# Nanobody design against a Planctomycetia acylphosphatase

Target acylphosphatase: MQRQEVFFSGRVQGVGFRYTTRSIAARYAVTGYVENLPDGRVHMIAEGEPAEVKAFVRAVADEMQPNITDMKTDARAANGEFAGFTIRT

Starting nanobody, numbered sequentially along the chain: QVQLQQSGGGLVQAGGSLRLSCAASGRDDIILYVGWFRQAPGKEREFVGGINLLWGTTTYADSVRGRFTISRDDAKATVYLQMNSLKPEDTAVYYCATSNSLRPRTGPSEYDIWGQGTQVTVSS

A model of the two together, with the target as the first chain:
């Protein structure tokens, strides 16, 4: 069980990024959330089995590739606090 | 938890070729970028080139552009540095290093996990 914290930079707000991310999450065994940050980035937390979380993060990055100029990730201990994958506003 | 194992160095005459390998194991983190660095005696560690592991985009220092090529084998979790047309000035210890940023800068401080280094010696 792993938690990945991901930050996306670029033309990532106002382009359906969060909606697209939640739609993709439905195909993976992941929990967590995605949100817009005040600094213009998109922030995401994903928890699940390591291979599943990696596949999910790659799927989001591939789908939104034209909009992403930079991306950063951090691995953290999972605590199982999420029931599903949501958009946080 | 990620460990990098390097191989492939050695002694070669000027004009020759070598291929370095950087194999990752212990895969708890998402690795977004692998950079290659080199350090000649008495010099600071300098960026040679790197590869973005999501989309395969490569970048090279001017001093090696056209002579060095970076590639990967995702199934083996391995990144390669193919060095052609080697010059005595390429003599150095070569390091691979990883970053969890998609576009790290070329400074060594931008990289988290480092391989052990491999000596490349180019004789004239």

All structures and outcomes here were computed, and none was measured.

## Asp29Ala + Leu53Thr

Predicted binding was unchanged relative to the incumbent, the best design so far and at this point the starting nanobody. In CDR1, Asp29 had only grazed the target, whereas Ala29 made a backbone hydrogen bond to target Lys54. In CDR2, Thr53 lost the backbone bond that Leu53 had made to target Arg58. Gains and losses may have cancelled, and neither mutation was kept.

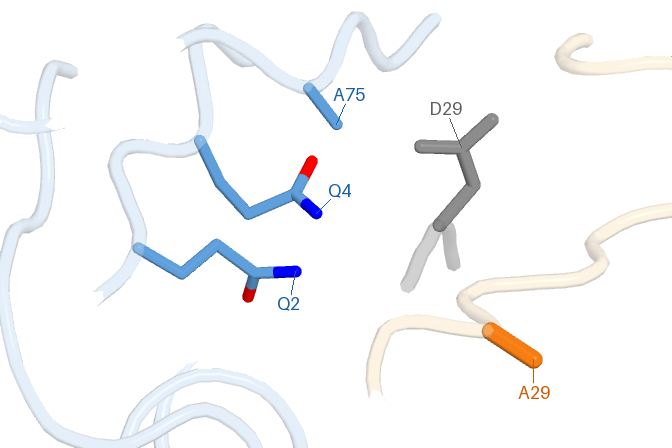
Asp29Ala near target Gln2, Gln4 and Ala75, with the old side chain gray, the new one orange and target residues blue. In every panel, a dashed line is a polar contact in that particular model; the text follows the consensus of the predictions, so the two can differ.

## Ser101Asn + Arg103His

These CDR3 mutations were predicted to be tolerated, leaving the incumbent in place. Asn101 lay against target Lys72 as serine had. His103, like arginine, hydrogen-bonded to target Asp70 and the Thr69 backbone, suggesting that a full positive charge was unnecessary there.

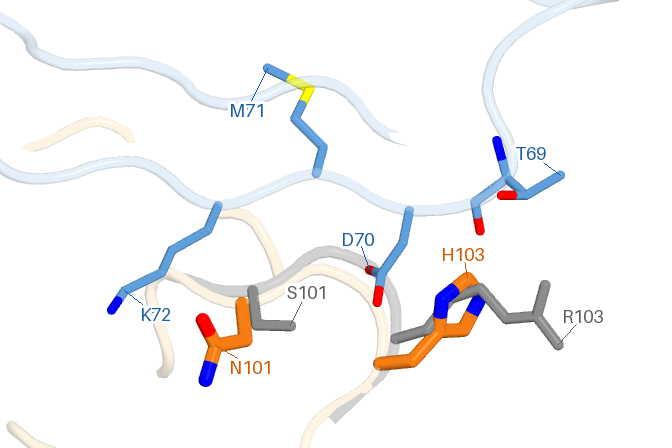
Ser101Asn and Arg103His with target Thr69, Asp70, Met71 and Lys72.

## Asp28Ile + Leu54Ser

This mutant came out far behind in the prediction, with no reliable binding pose. Binder Asp28 had merely brushed target Gln2, but Leu54 had packed against target Met71 and bonded through its backbone to Arg58. Replacing that hydrophobic side chain with a small polar one was the likelier cause, though the mutations were not separated.

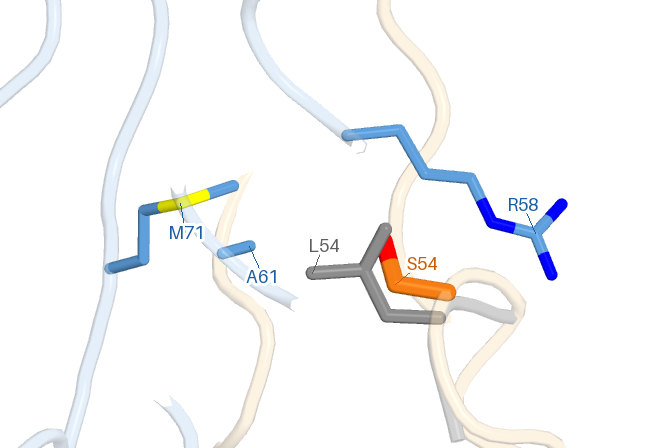
Leu54Ser with target Arg58, Ala61 and Met71.

## Arg27Glu + Trp55Leu

Predicted binding was reduced. Binder position 27 made no consistent contact with either charge. Trp55 had covered target Ala61, Gln65 and Ile68, where a helix meets a loop, while the smaller leucine reached only Gln65. Its binder neighbor Leu54 also lost hold of target Arg58 and Met71, so the broad indole ring probably helped seat CDR2.

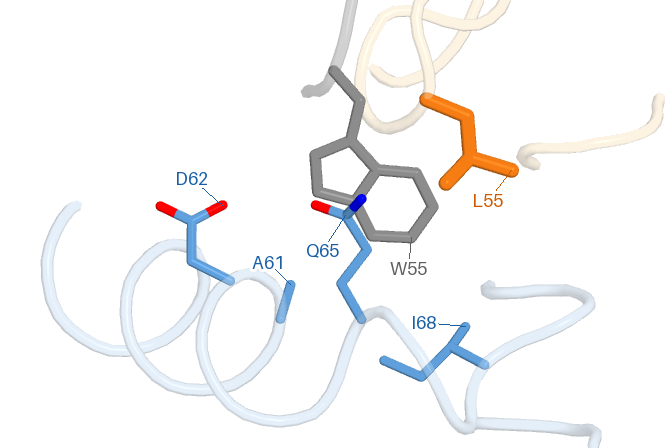
Trp55Leu with target Ala61, Asp62, Gln65 and Ile68.

## Asp28Glu + Ile30Val

The pair was predicted to be harmless but was not adopted. Binder Glu28 found no stable partner. Ile30 had rested on target Gln4, Lys54 and Val57, between a strand and a helix, and the shorter valine touched Ala75 instead. This part of CDR1 apparently had more than one way to settle.

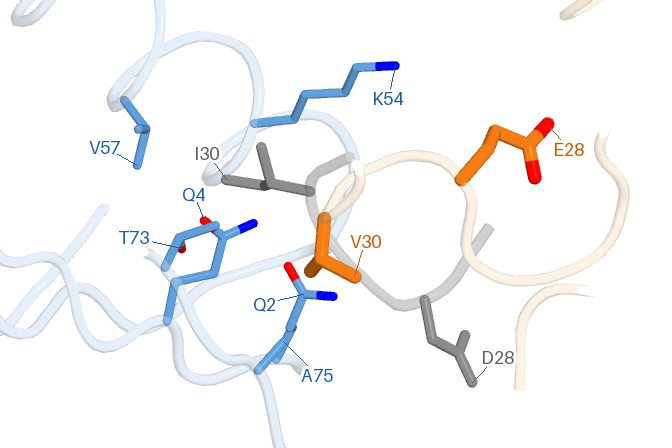
Asp28Glu and Ile30Val with target Gln2, Gln4, Lys54, Val57, Thr73 and Ala75.

## Asp28Glu + Asp29Glu

Lengthening both acidic side chains left predicted binding unchanged. Binder Glu28 went from glancing contact to backbone hydrogen bonds with target Gln2 and Gln4, while Glu29 stayed peripheral. Such bonds at the exposed rim may have added little because water could satisfy the same groups.

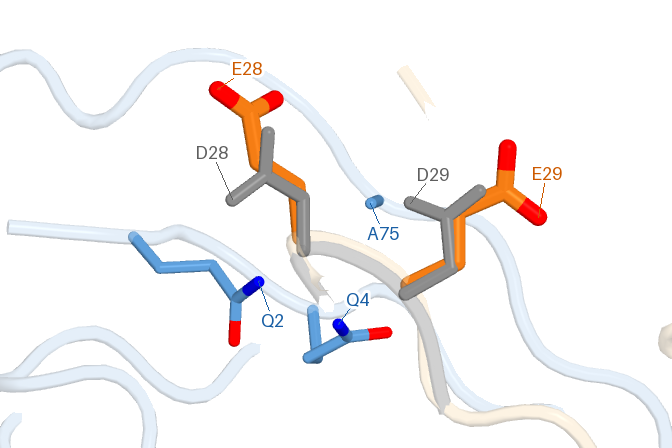
Asp28Glu and Asp29Glu with target Gln2, Gln4 and Ala75.

## Asn100Leu + Arg103Ser

Together, these mutations were expected to hurt. Binder Asn100 had paired backbone to backbone with target Thr73, packed against it, and used its side chain to hydrogen-bond to the Thr73 backbone and Asp74. Leucine, lacking the amide, kept only the backbone pairing. Ser103 retained a backbone bond to target Asp70 but lost arginine's packing there and its bond to Thr69. CDR3 thus seemed more loosely attached to the target strand.

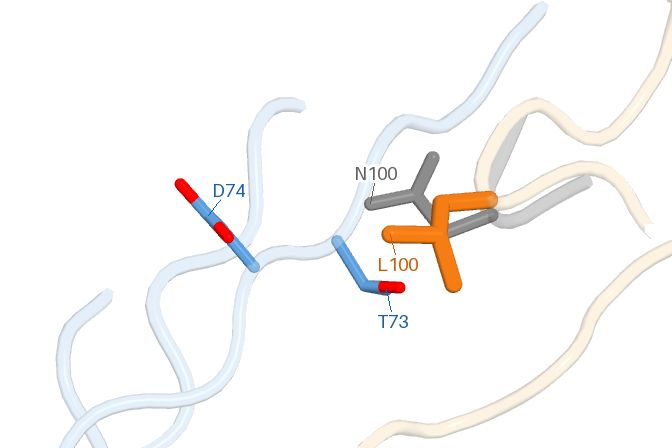
Asn100Leu with target Thr73 and Asp74.

## Asn100Gly + Arg103Asp

This combination was predicted to be severely damaging and could not be placed with confidence. Gly100 removed the amide that had engaged target Thr73 and Asp74, and probably made the loop more flexible. Asp103 put a negative charge where arginine had lain against target Asp70, so repulsion may also have contributed.

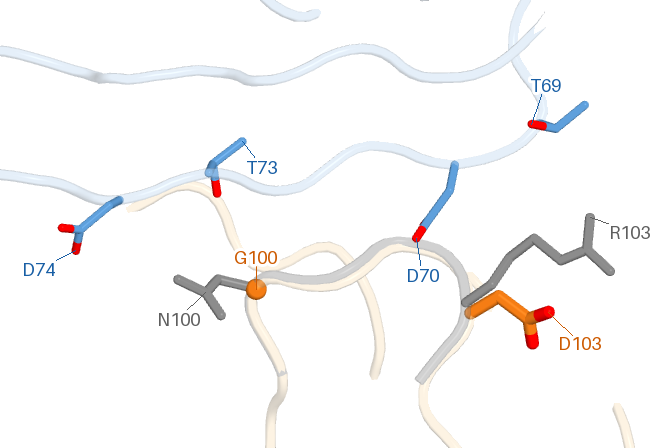
Asn100Gly and Arg103Asp with target Thr69, Asp70, Thr73 and Asp74.

## Asn100Tyr + Leu102Lys

The mutant fell far behind the incumbent in the prediction and had no dependable pose. Binder Leu102 had packed on target Asp70 and Met71 while pairing with the Met71 backbone. A charged lysine beside that methionine, or a bulky tyrosine replacing the compact Asn100, could have disrupted the strand pairing.

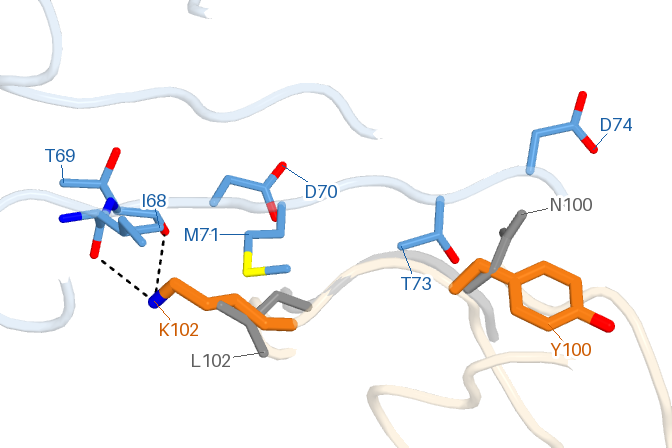
Asn100Tyr and Leu102Lys with target Ile68, Thr69, Asp70, Met71, Thr73 and Asp74.

## Asp28Asn + Leu102Ile

Predicted binding stayed level, and the incumbent remained. Ile102, similar to leucine in size and character, preserved the packing on target Asp70 and Met71 and the backbone pairing. Binder Asn28 gained a backbone bond to target Gln2 and contact with Pro50, but again extra rim contacts brought no evident benefit.

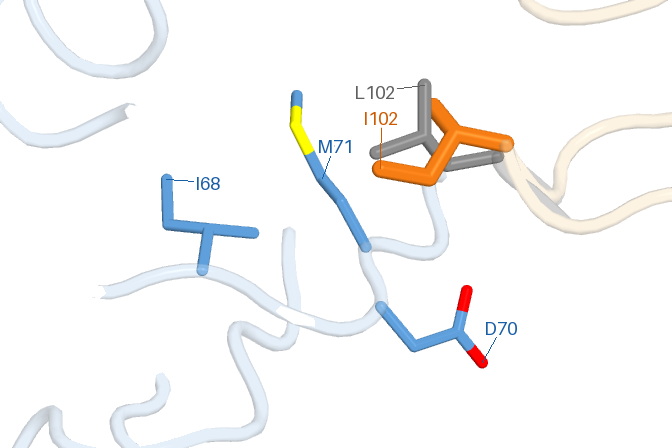
Leu102Ile with target Ile68, Asp70 and Met71.

## Leu32Met + Leu53Ser

These mutations were predicted to be tolerated, without an advantage. In CDR1, Met32 extended leucine's contact with target Met71 to Thr73, while binder Ile30 shifted from target Lys54 and Val57 to Ala75. Ser53 lost the backbone bond to target Arg58, which again appeared dispensable.

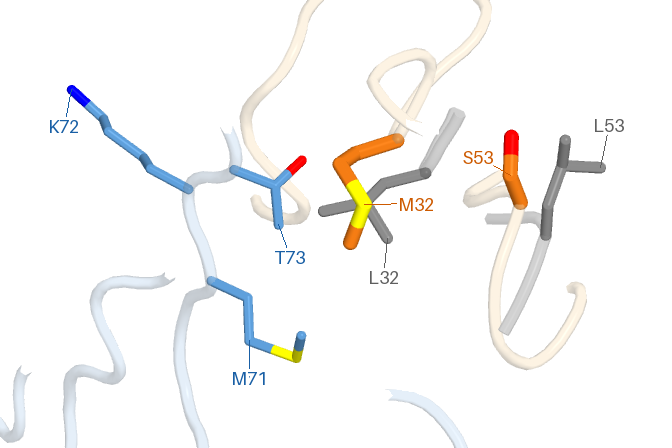
Leu32Met and Leu53Ser with target Met71, Lys72 and Thr73.

## Leu54Val + Asn100Thr

This pair came out behind in the prediction. Binder Val54 kept the backbone bond to target Arg58 but no longer reached Met71. Thr100 preserved the hydrogen bonds to target Thr73, yet lost the packing there and the bond to Asp74. Both replacements were short and branched near the backbone, and either could have weakened the fit.

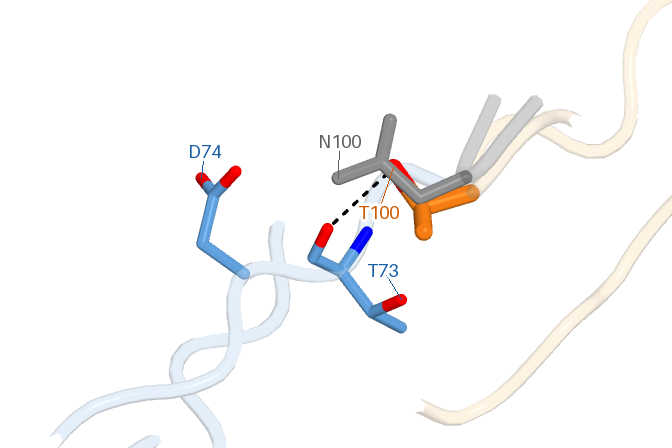
Asn100Thr with target Thr73 and Asp74.

## Leu32Ile + Arg103Leu

The prediction showed no real change. Binder Ile32 added target Thr73 to the existing Met71 contact. Leu103 still packed on target Asp70 but lost arginine's hydrogen bonds. With both histidine and leucine accepted at 103, the Asn100 substitution became the stronger suspect in Asn100Leu + Arg103Ser.

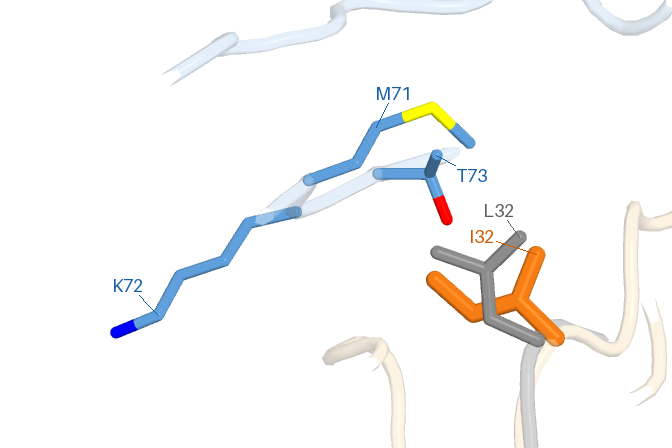
Leu32Ile with target Met71, Lys72 and Thr73.

## Leu32Phe + Ser101Trp

Predicted binding was improved, and this mutant became the incumbent. Binder Phe32 spread across target Met71, Lys72 and Thr73, where leucine had touched only Met71. Trp101 covered target Asp70 as well as Lys72. Binder Arg105 gained a salt bridge to that aspartate, while Leu102 traded packing on it for a backbone bond and Arg103 lost its bond to target Thr69. Flat aromatic rings plausibly covered the strand better than the earlier replacements, although neither mutation could be credited alone.

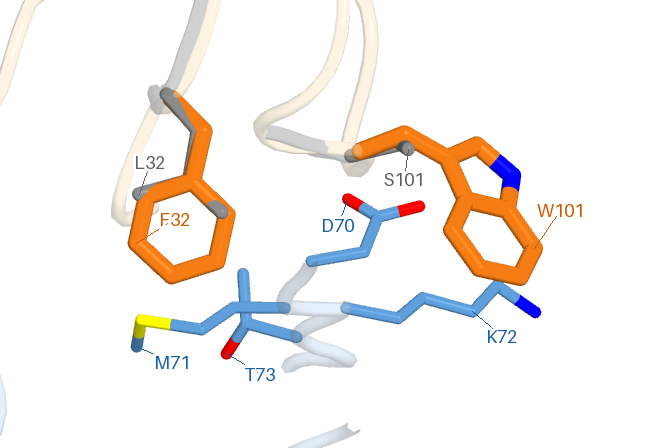
Leu32Phe and Ser101Trp with target Asp70, Met71, Lys72 and Thr73.

## Leu54Ile + Leu102Phe

Added to the new incumbent, these mutations were predicted to be very harmful. Binder Ile54 packed on target Arg58 instead of Met71. Phe102 kept its backbone bonds and Met71 contact and also reached target Thr73, while binder Ile30 lost contact with Thr73 and Phe32 with Lys72. The extra ring may have crowded CDR1, but these modest shifts did not fully explain so large a drop.

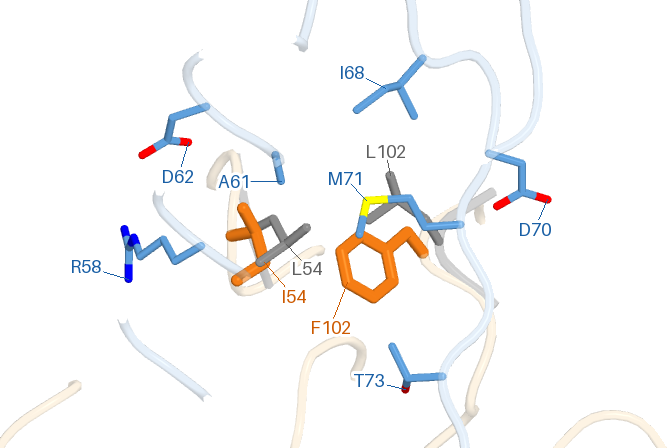
Leu54Ile and Leu102Phe with target Arg58, Ala61, Asp62, Ile68, Asp70, Met71 and Thr73.

## Ile30Leu + Leu102Ser

This mutant came out ahead in the prediction and replaced the incumbent. Binder Leu30 matched isoleucine's contacts with target Gln4, Lys54, Val57 and Thr73. Ser102 kept leucine's backbone bonds and Met71 packing, and its hydroxyl added bonds to target Asp70 and the Met71 backbone. Binder Trp55 gained Met71 packing and swapped a bond to target Asp62 for one to the Ala61 backbone, while Leu54 lost its Arg58 bond. The hydroxyl was a plausible source of the gain, but was never tested alone.

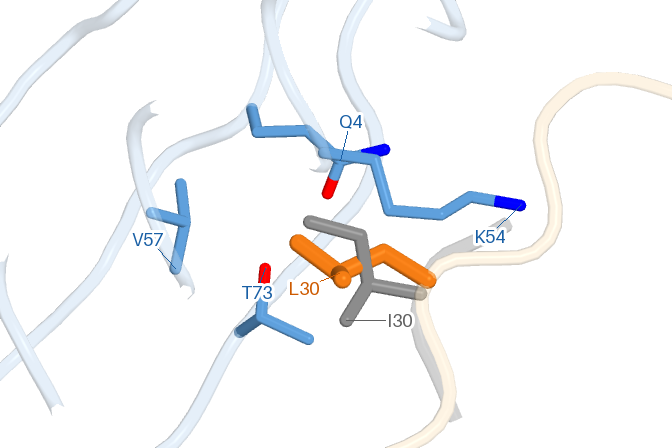
Ile30Leu with target Gln4, Lys54, Val57 and Thr73.

## Ile30Leu + Leu32Phe + Ser101Trp + Leu102Ser

The best design carried these four mutations and came out far ahead of the starting nanobody in the prediction, with a confidently modelled interface.

Final nanobody: QVQLQQSGGGLVQAGGSLRLSCAASGRDDLIFYVGWFRQAPGKEREFVGGINLLWGTTTYADSVRGRFTISRDDAKATVYLQMNSLKPEDTAVYYCATSNWSRPRTGPSEYDIWGQGTQVTVSS

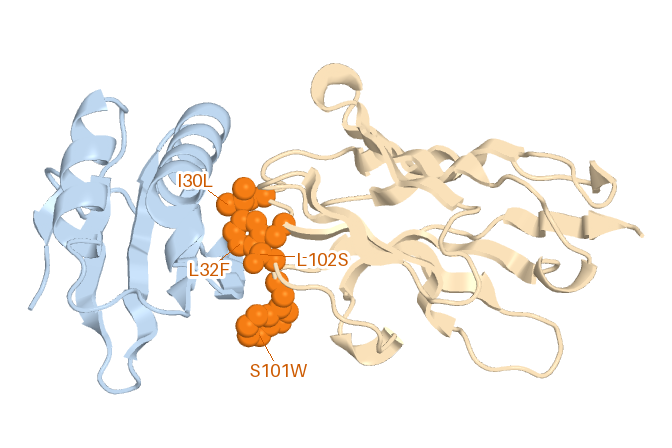
The final complex, with the target pale blue, the binder pale orange and the mutated side chains as orange spheres.

The predictions favored a CDR3 paired with the target strand from Asp70 to Thr73. That meant asparagine at binder position 100 against target Thr73, a broad aromatic at 101 over Asp70 and Lys72, and a small hydroxyl-bearing residue at 102, though leucine and isoleucine also fitted there. Binder Arg105 complemented the charge of target Asp70.

Around this pairing, the models favored hydrophobic cover for target Met71 and the adjacent helix: an aliphatic residue at binder position 30, phenylalanine at 32, leucine at 54 and tryptophan at 55. Binder positions 28, 29, 53 and 103 accepted several substitutions.

The predictions argued against replacing binder Asn100, Leu54 or Trp55, and against lysine or phenylalanine at 102 or aspartate at 103. Because every mutant carried paired changes, these preferences remained inferences about individual positions.